Designing a minibinder against a bacterial nicotinamide N-methylase

The target is a bacterial protein annotated as a nicotinamide N-methylase. The site spans helical and loop residues, with aromatic side chains lying among charged ones.

Target sequence: MVFSDDRIFLMIQRILPSCMPSSVLLEEFCPLGPVTGCHEIRVRRSQAVFALWEAWEQEVGRVCPVPFWAVVWPAAQVLARFILDQPDIVRGKEVIEIGCGGGVASIAAAGARTVTANDVDPVALEIACQNAAHNRVYMQFDSENHIETGSVGQAQLVLCSDFFYTKKDSLALTSLLEKCRDRSVTILIGDGGRAFVPSDYREILREEWVDTDWHLEGREKRTVKILRY

The starting design is a helical minibinder of 86 residues: GMSRELEELIEEVREEVKDNPEALENFNLFAKFLRHSLEEMEEEGLDRYVDLIYGFAGGLREFYLRDSPKFDEFVREVRREIERRL

Predicted starting complex, target first:
Amino acid sequence: MVFSDDRIFLMIQRILPSCMPSSVLLEEFCPLGPVTGCHEIRVRRSQAVFALWEAWEQEVGRVCPVPFWAVVWPAAQVLARFILDQPDIVRGKEVIEIGCGGGVASIAAAGARTVTANDVDPVALEIACQNAAHNRVYMQFDSENHIETGSVGQAQLVLCSDFFYTKKDSLALTSLLEKCRDRSVTILIGDGGRAFVPSDYREILREEWVDTDWHLEGREKRTVKILRY
Amino acid sequence: GMSRELEELIEEVREEVKDNPEALENFNLFAKFLRHSLEEMEEEGLDRYVDLIYGFAGGLREFYLRDSPKFDEFVREVRREIERRL
């Protein structure tokens, strides 16, 4: 038996944001439920992210970031399914997910030696921590901007999904990924056809046609690819 | 901030959809998101929301504002405002 609850000390030290959504708001807008295509994983997710955002700002009385951590993005779903189907890709490895959001792909990778769920948004990390607890998985959390520091530490596998929306952010992330690839780190990208995904990936490991939220995608379905970079 | 011309177009589109509560609600959410995004582009030099702006606008057109010249004019002004900030 542990003298203290090491899960509390080791889960993470997080700076809770002054505008964290209340538990009442989360229960109303982000019901716990299975991830589409990955019913093994249950997370808090919203099907009305902009309505959640409006309610959150009304609750705290000030501007809040758009709560994209409440979205289970199509590429995160497919990446998680791929990992659950192919557990050997994570087994025994130190894994980091850059831009984890609500943590779906990180949770899928929980069979790894270690999983670090990374996001610069502290609210996203708190939600990912709650989601990990709901799935009874242990993982580490960090808020480092790895793109700026240029390092993923000791990670042997890098996961990222739906990151390549803008040229600036995409070039910056791609620069980090190139350094990782030069060091023989395995890199998996979940991509829903974003404009700036790197074209010099090595192979397509999976391709699926998945449902999307038209408020976010302008369409009800999108092709997602899992790329090895 | 948003230009006076863009604010005027927002009101004109609201008037066009005023009798469709679902369309009005979604357009108001879009207008809020657009304002937030343009402010972040000005203050932080960030352009991370541009694809999401066009996606949401595309959905509004498809589901509520198909064949609306006023909405098309509004979207063109949105593009000018985005391009001015890039």
């Amino acid at each position: 038996m542990v003298f203290s609850d090491d899960r509390i000390f080791l889960m993470i030290q997080r700076i809770l944001p002054s505008c964290m959504p209340s538990s009442v708001l989360l229960e109303e807008f982000c019901p716990l439920g299975p991830v589409t295509g990955c019913h093994e994983i249950r997370v808090r997710r919203s099907q009305a992210v902009f309505a959640l955002w409006e309610a959150w700002e009304q609750e705290v009385g000030r501007v809040c970031p758009v709560p994209f951590w409440a979205v289970v993005w199509p590429a995160a779903q497919v990446l998680a399914r791929f990992i659950l189907d192919q557990p050997d890709i994570v087994r025994g490895k130190e894994v980091i997910e850059i831009g984890c959001g609500g943590g779906v792909a990180s949770i899928a990778a929980a069979g790894a030696r270690t999983v670090t769920a990374n996001d610069v948004d502290p609210v996203a990390l708190e939600i990912a921590c709650q989601n990990a607890a709901h799935n009874r998985v242990y993982m580490q959390f960090d808020s480092e901007n790895h793109i700026e520091t240029g390092s993923v530490g000791q990670a042997q596998l890098v996961l990222c999904s739906d990151f390549f929306y803008t040229k600036k952010d995409s070039l910056a992330l791609t620069s980090l990924l190139e350094k990782c690839r030069d060091r023989s780190v395995t890199i998996l990208i979940g991509d829903g056809g974003r404009a700036f995904v790197p074209s010099d990936y090595r192979e397509i490991l999976r391709e699926e046609w998945v449902d999307t939220d038209w408020h976010l995608e302008g369409r009800e379905k999108r092709t997602v690819k899992i790329l090895r970079y | 901030g948003m230009s006076r011309e863009l604010e005027e177009l927002i009101e004109e589109v609201r008037e066009e959809v005023k009798d469709n509560p679902e369309a009005l609600e979604n357009f108001n959410l879009f207008a809020k998101f657009l304002r937030h995004s343009l402010e972040e582009m000005e203050e932080e030099g960030l352009d991370r929301y541009v694809d999401l702006i066009y996606g949401f606008a595309g959905g509004l057109r498809e589901f509520y504002l198909r064949d609306s010249p006023k909405f098309d004019e509004f979207v063109r002004e949105v593009r000018r405002e985005i391009e001015r900030r890039l």

Every judgment of binding here comes from a predicted interface, so structures and outcomes alike are computed rather than measured. Each variant makes replacements in the working design, the best binder so far, and is compared with it.

1. What happens with Arg48Gln and Leu52Gly? Predicted affinity falls. In the binder's third helix, Leu52 rests against target Phe68 and Tyr165, while Arg48 only grazes the surface. The variant cannot be placed reliably. Glycine may cost both nonpolar contact and helix stability, but the two replacements are not tested apart.

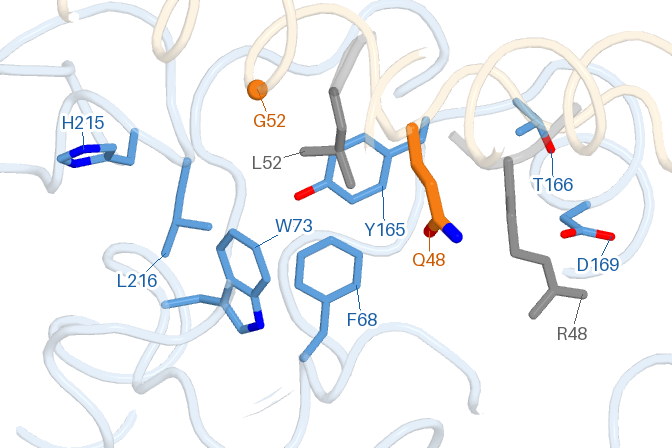
Arg48Gln and Leu52Gly near target Phe68, Tyr165 and Thr166, with old side chains gray, new ones orange and target residues blue. Dashes in these pictures mark polar contacts in a single prediction; some don't hold up in repeat predictions, and the text doesn't count them.

2. How do Phe33Asp and Leu60His fare? The pair is computed to be unfavorable. Phe33, in the binder's second helix, sits among target Phe50, Trp53, Val66 and Phe68, and Leu60 brushes target Trp214. The new arrangement is uncertain, though a carboxylate plausibly suits that nonpolar cluster poorly.

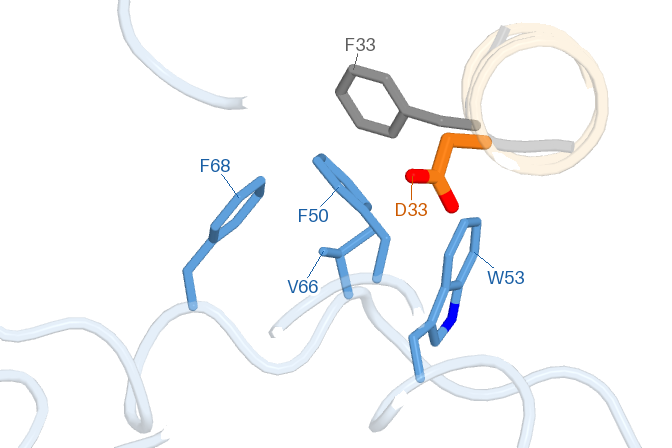
Phe33Asp, overlaid on the earlier pose, with target Phe50, Trp53, Val66 and Phe68.

3. What does Phe63Trp do? Predicted affinity is about unchanged, and phenylalanine stays. Binder Phe63 meets target Trp214 and Glu220, whereas tryptophan keeps only the Trp214 contact. The larger ring appears to offer no advantage.

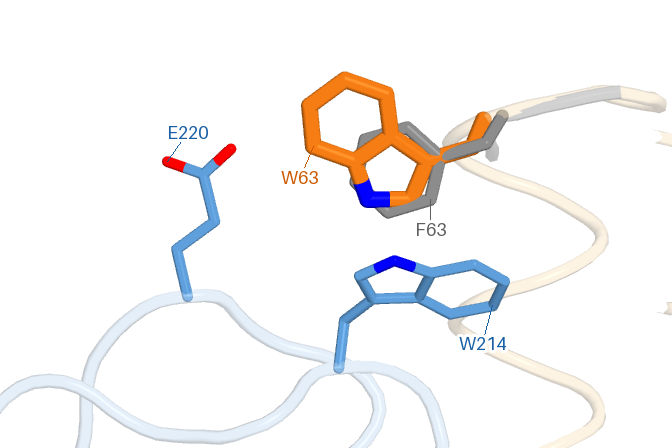
Phe63Trp beside target Trp214 and Glu220.

4. What comes of Phe33Tyr? It is expected to reduce affinity. Tyrosine adds a hydroxyl to the ring lying among target Phe50, Trp53, Val66 and Phe68, and no dependable binding geometry emerges. In this working design, the hydroxyl may lack a suitable partner.

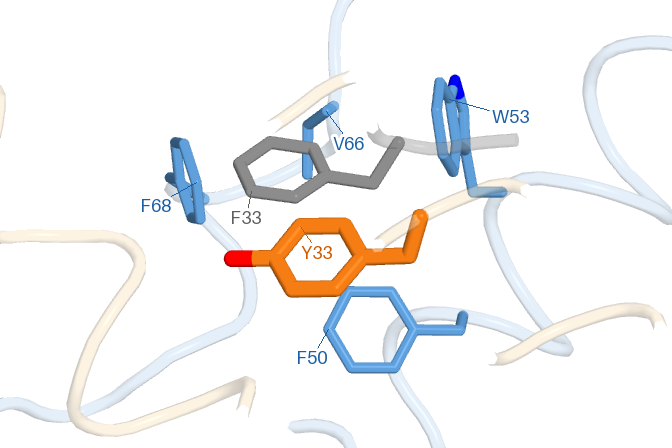
Phe33Tyr among target Phe50, Trp53, Val66 and Phe68.

5. How does the binder respond to Lys32Thr with Phe33His? Its predicted affinity falls. Binder Lys32 lies along target Trp53 and forms a salt bridge with target Glu57. Threonine cannot supply that charge, and histidine is more polar than phenylalanine. Either could matter, and the variant's own contacts are unresolved.

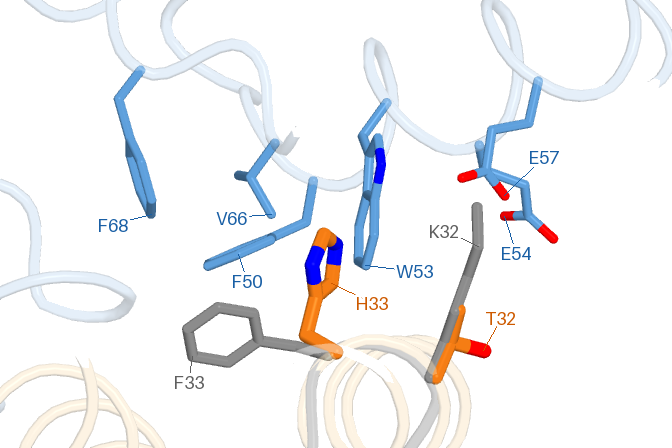
Lys32Thr and Phe33His, overlaid on the earlier pose, near target Phe50, Trp53 and Glu57.

6. What about Asn26Arg and Arg48Asp? Together they are computed to be unfavorable. Binder Asn26 touches target Trp214 and hydrogen-bonds to target His215, a fit that the longer arginine may disrupt. Aspartate at 48 might also be repelled by target Asp169, but the binder's placement is too uncertain to tell.

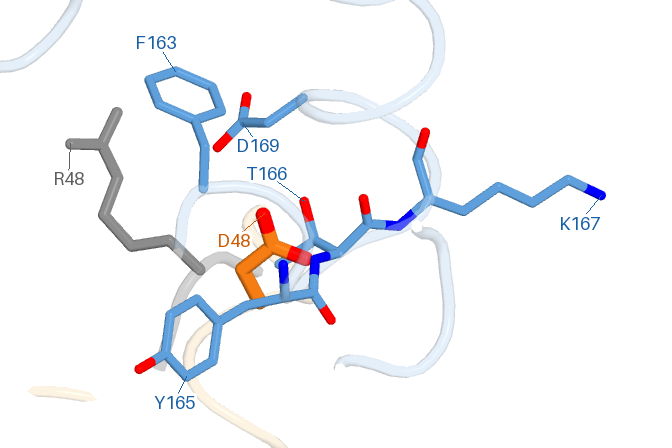
Arg48Asp, overlaid on the earlier pose, near target Tyr165, Thr166 and Asp169.

7. Where do Lys32Val and Phe33Ile lead? Predicted affinity falls, and the modelled complex is unreliable. Both new side chains are nonpolar, but they give up the charge facing target Glu57 and the ring facing target Phe50 and Trp53. Hydrophobicity alone seems insufficient here.

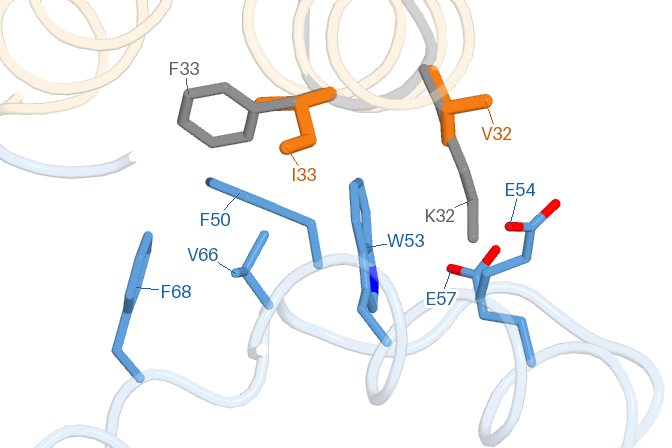
Lys32Val and Phe33Ile, overlaid on the earlier pose, near target Phe50, Trp53 and Glu57.

8. What follows from Lys32Val with Tyr49Pro? This combination is expected to reduce affinity. It removes both the lysine that pairs with target Glu57 and the ring that leans on target Phe68. Proline could also distort the binder's third helix, although there is no trustworthy structure to show it.

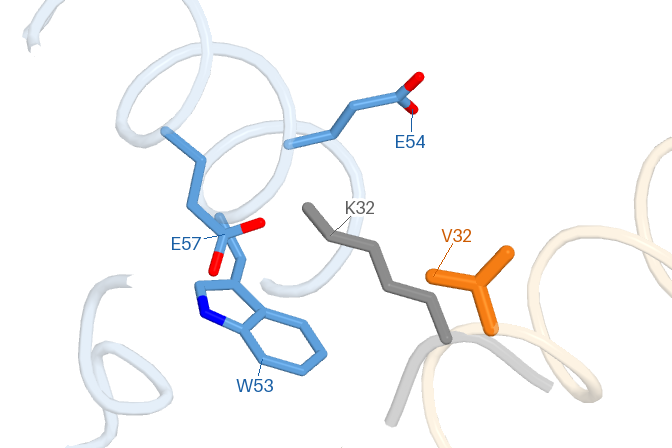
Lys32Val beside target Trp53, Glu54 and Glu57.

9. How do His36Arg, Glu44Ile and Leu46Asp fare? Predicted affinity rises, and all three enter the working design. Binder Arg36 retains histidine's contact with target Trp53, reaches target Val63 and forms a salt bridge with target Glu57, while Phe33 loses touch with target Phe68. Positions 44 and 46 make no lasting contact before or after, so the long, positive arginine is a plausible contributor, though it is not isolated.

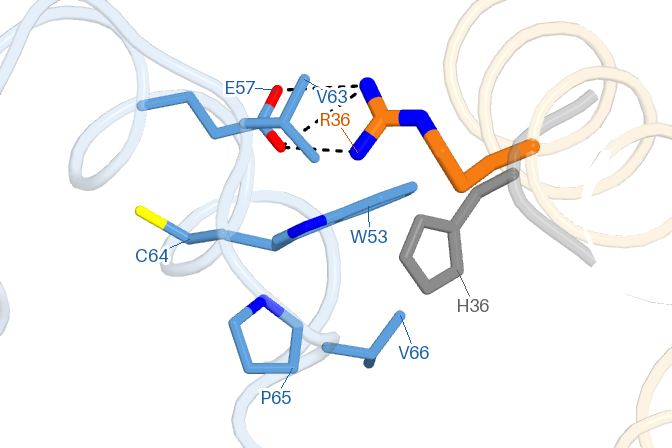
His36Arg with target Trp53, Glu57 and Val63.

10. What happens with Lys32Arg, Asp51Ile and Tyr64Phe? The set is computed to be strongly unfavorable. Beforehand, binder Lys32 pairs with target Glu57, Asp51 skims target Tyr165, and Tyr64 meets target Trp214. Two replacements are conservative and the other removes a charge. With no credible placement for the variant, the contacts do not explain so large a drop.

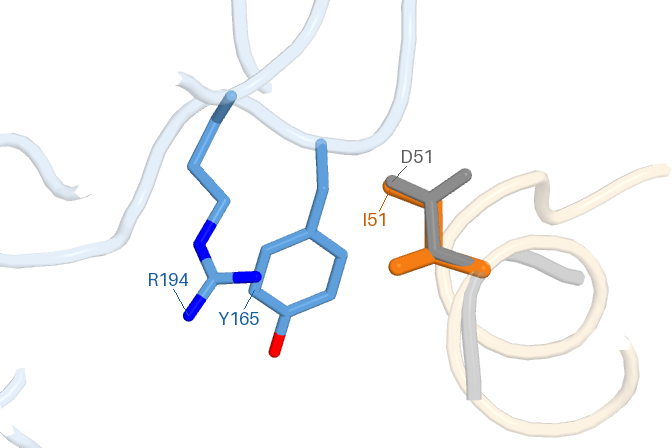
Asp51Ile, overlaid on the earlier pose, near target Tyr165 and Arg194.

11. What does Lys32Gly do alone? It is expected to reduce affinity. The contact with target Trp53 and the salt bridge to target Glu57 disappear, and binder Leu29 loses target Ala51 and Glu54. Binder Tyr49 gains contact with target Val66, including a backbone hydrogen bond, but this apparently does not make up for the lysine.

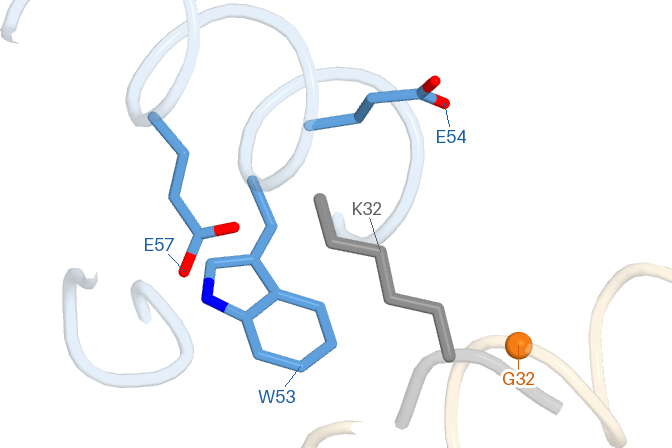
Lys32Gly beside target Trp53, Glu54 and Glu57.

12. What about Met2Leu and Phe63Val? The pair is computed to be favorable and is carried forward. Binder position 2 has no persistent target contact in either form. Val63 keeps target Trp214 but not Glu220, and binder Lys32 gains a salt bridge to target Glu54. A ring at 63 seems dispensable, although neither replacement can be credited alone.

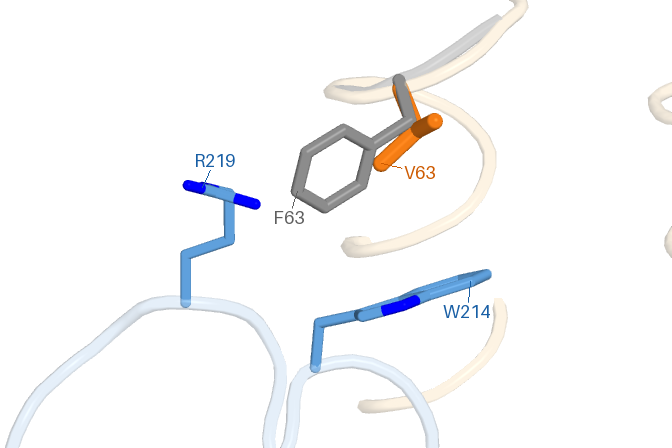
Phe63Val near target Trp214 and Arg219, with the old binder overlaid on the new pose.

13. How does the binder respond to Phe56Arg? Predicted affinity falls. Phenylalanine contacts target Phe50, Trp214 and His215, whereas arginine contacts target Phe50 and Leu216. Binder Asn26 also loses its hydrogen bond to target His215. This ring-rich patch probably accommodates a neutral aromatic group better than a flexible, charged one.

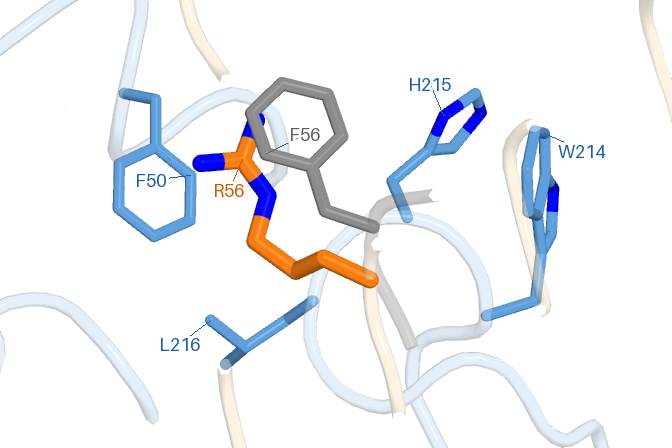
Phe56Arg among target Phe50, Trp214, His215 and Leu216.

14. What comes of Phe33Tyr in the present working design? It is expected to enhance affinity greatly, and it is kept. Tyr33 stays against target Phe50 and Trp53, trades target Val66 for Glu54, and hydrogen-bonds to target Glu57. The binder shifts: its Phe30 meets target Phe50, its Glu40 meets target Trp53, and its Arg36 hydrogen-bonds to the backbone of target Cys64. Meanwhile, Asn26 loses its bond to target His215, and Lys32 leaves target Trp53 and Glu57. The same replacement is unfavorable in variant 4, so the intervening changes presumably allow a pose that satisfies the hydroxyl.

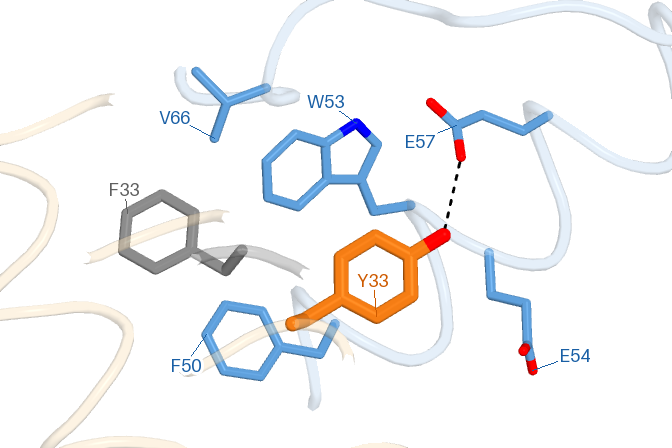
Phe33Tyr with target Phe50, Trp53, Glu54 and Glu57.

15. What follows from Ser37Leu? It is computed to be unfavorable. Serine lightly touches target Phe50 and Trp53, and leucine engages both more fully. However, binder Glu40, Asp46 and Leu52 lose their contacts with target Trp53, Phe68 and Val49, respectively. The extra bulk may wedge neighboring surfaces apart.

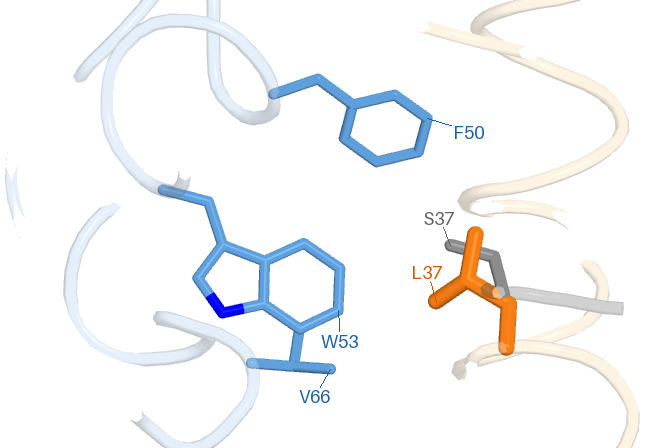
Ser37Leu near target Phe50, Trp53 and Val66.

16. Where do Phe30Tyr and Arg36Gly lead? Predicted affinity falls sharply. Binder Tyr30 still meets target Phe50, but glycine forfeits arginine's interactions with target Trp53, Glu57 and Cys64. The binder moves, gaining contacts at target Trp214 and Glu217 while shedding others at target Trp53 and Phe68. Losing arginine is the likelier cause, though the pair is not separated.

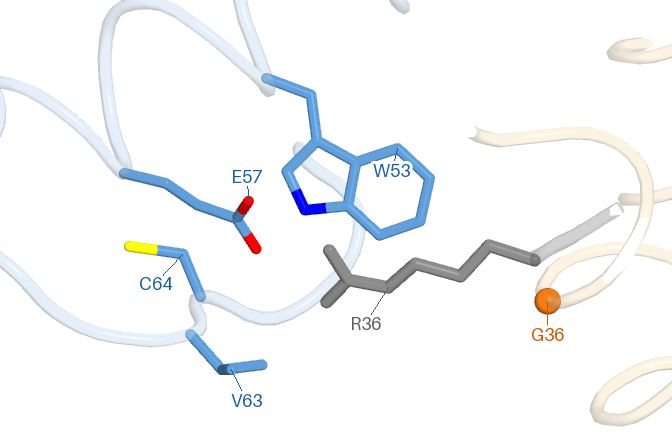
Arg36Gly near target Trp53, Glu57, Val63 and Cys64.

The best design overall is variant 14, with predicted affinity far above that of the start. It carries Met2Leu, Phe33Tyr, His36Arg, Glu44Ile, Leu46Asp and Phe63Val.

Final sequence: GLSRELEELIEEVREEVKDNPEALENFNLFAKYLRRSLEEMEEIGDDRYVDLIYGFAGGLREVYLRDSPKFDEFVREVRREIERRL

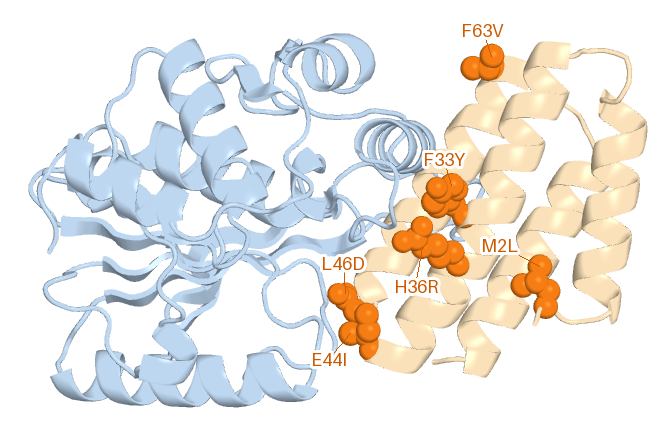
The final complex, with the target pale blue, the binder pale orange and side chains that differ from the start as orange spheres.

The predictions favor a binder whose second helix covers target Phe50 and Trp53 while offering partners to the glutamates beside them. Binder Leu29 and Phe30 supply nonpolar surface, Lys32 pairs with target Glu54, and Tyr33 and Arg36 both engage target Trp53 and Glu57. Long, positive side chains are preferred at 32 and 36. Position 33 favors phenylalanine in the starting context, and tyrosine in the later one that includes Arg36.

In and just before the third helix, the final model sets binder Asp46, Arg48, Tyr49 and Leu52 against target Phe68, and the ring of Phe56 against target Ala48 and Phe50. Binder Asp47 and Asp51 provide negative charge for target Arg194, with Asp51 also reaching target Arg222. Of these binder positions, only 56 is tested alone.

The predictions argue against glycine at binder position 32, leucine's bulk at 37 and arginine at 56. With less certainty, because other replacements accompany them, they also disfavor glycine at 36 or 52, proline at 49, and aspartate, histidine or isoleucine at 33.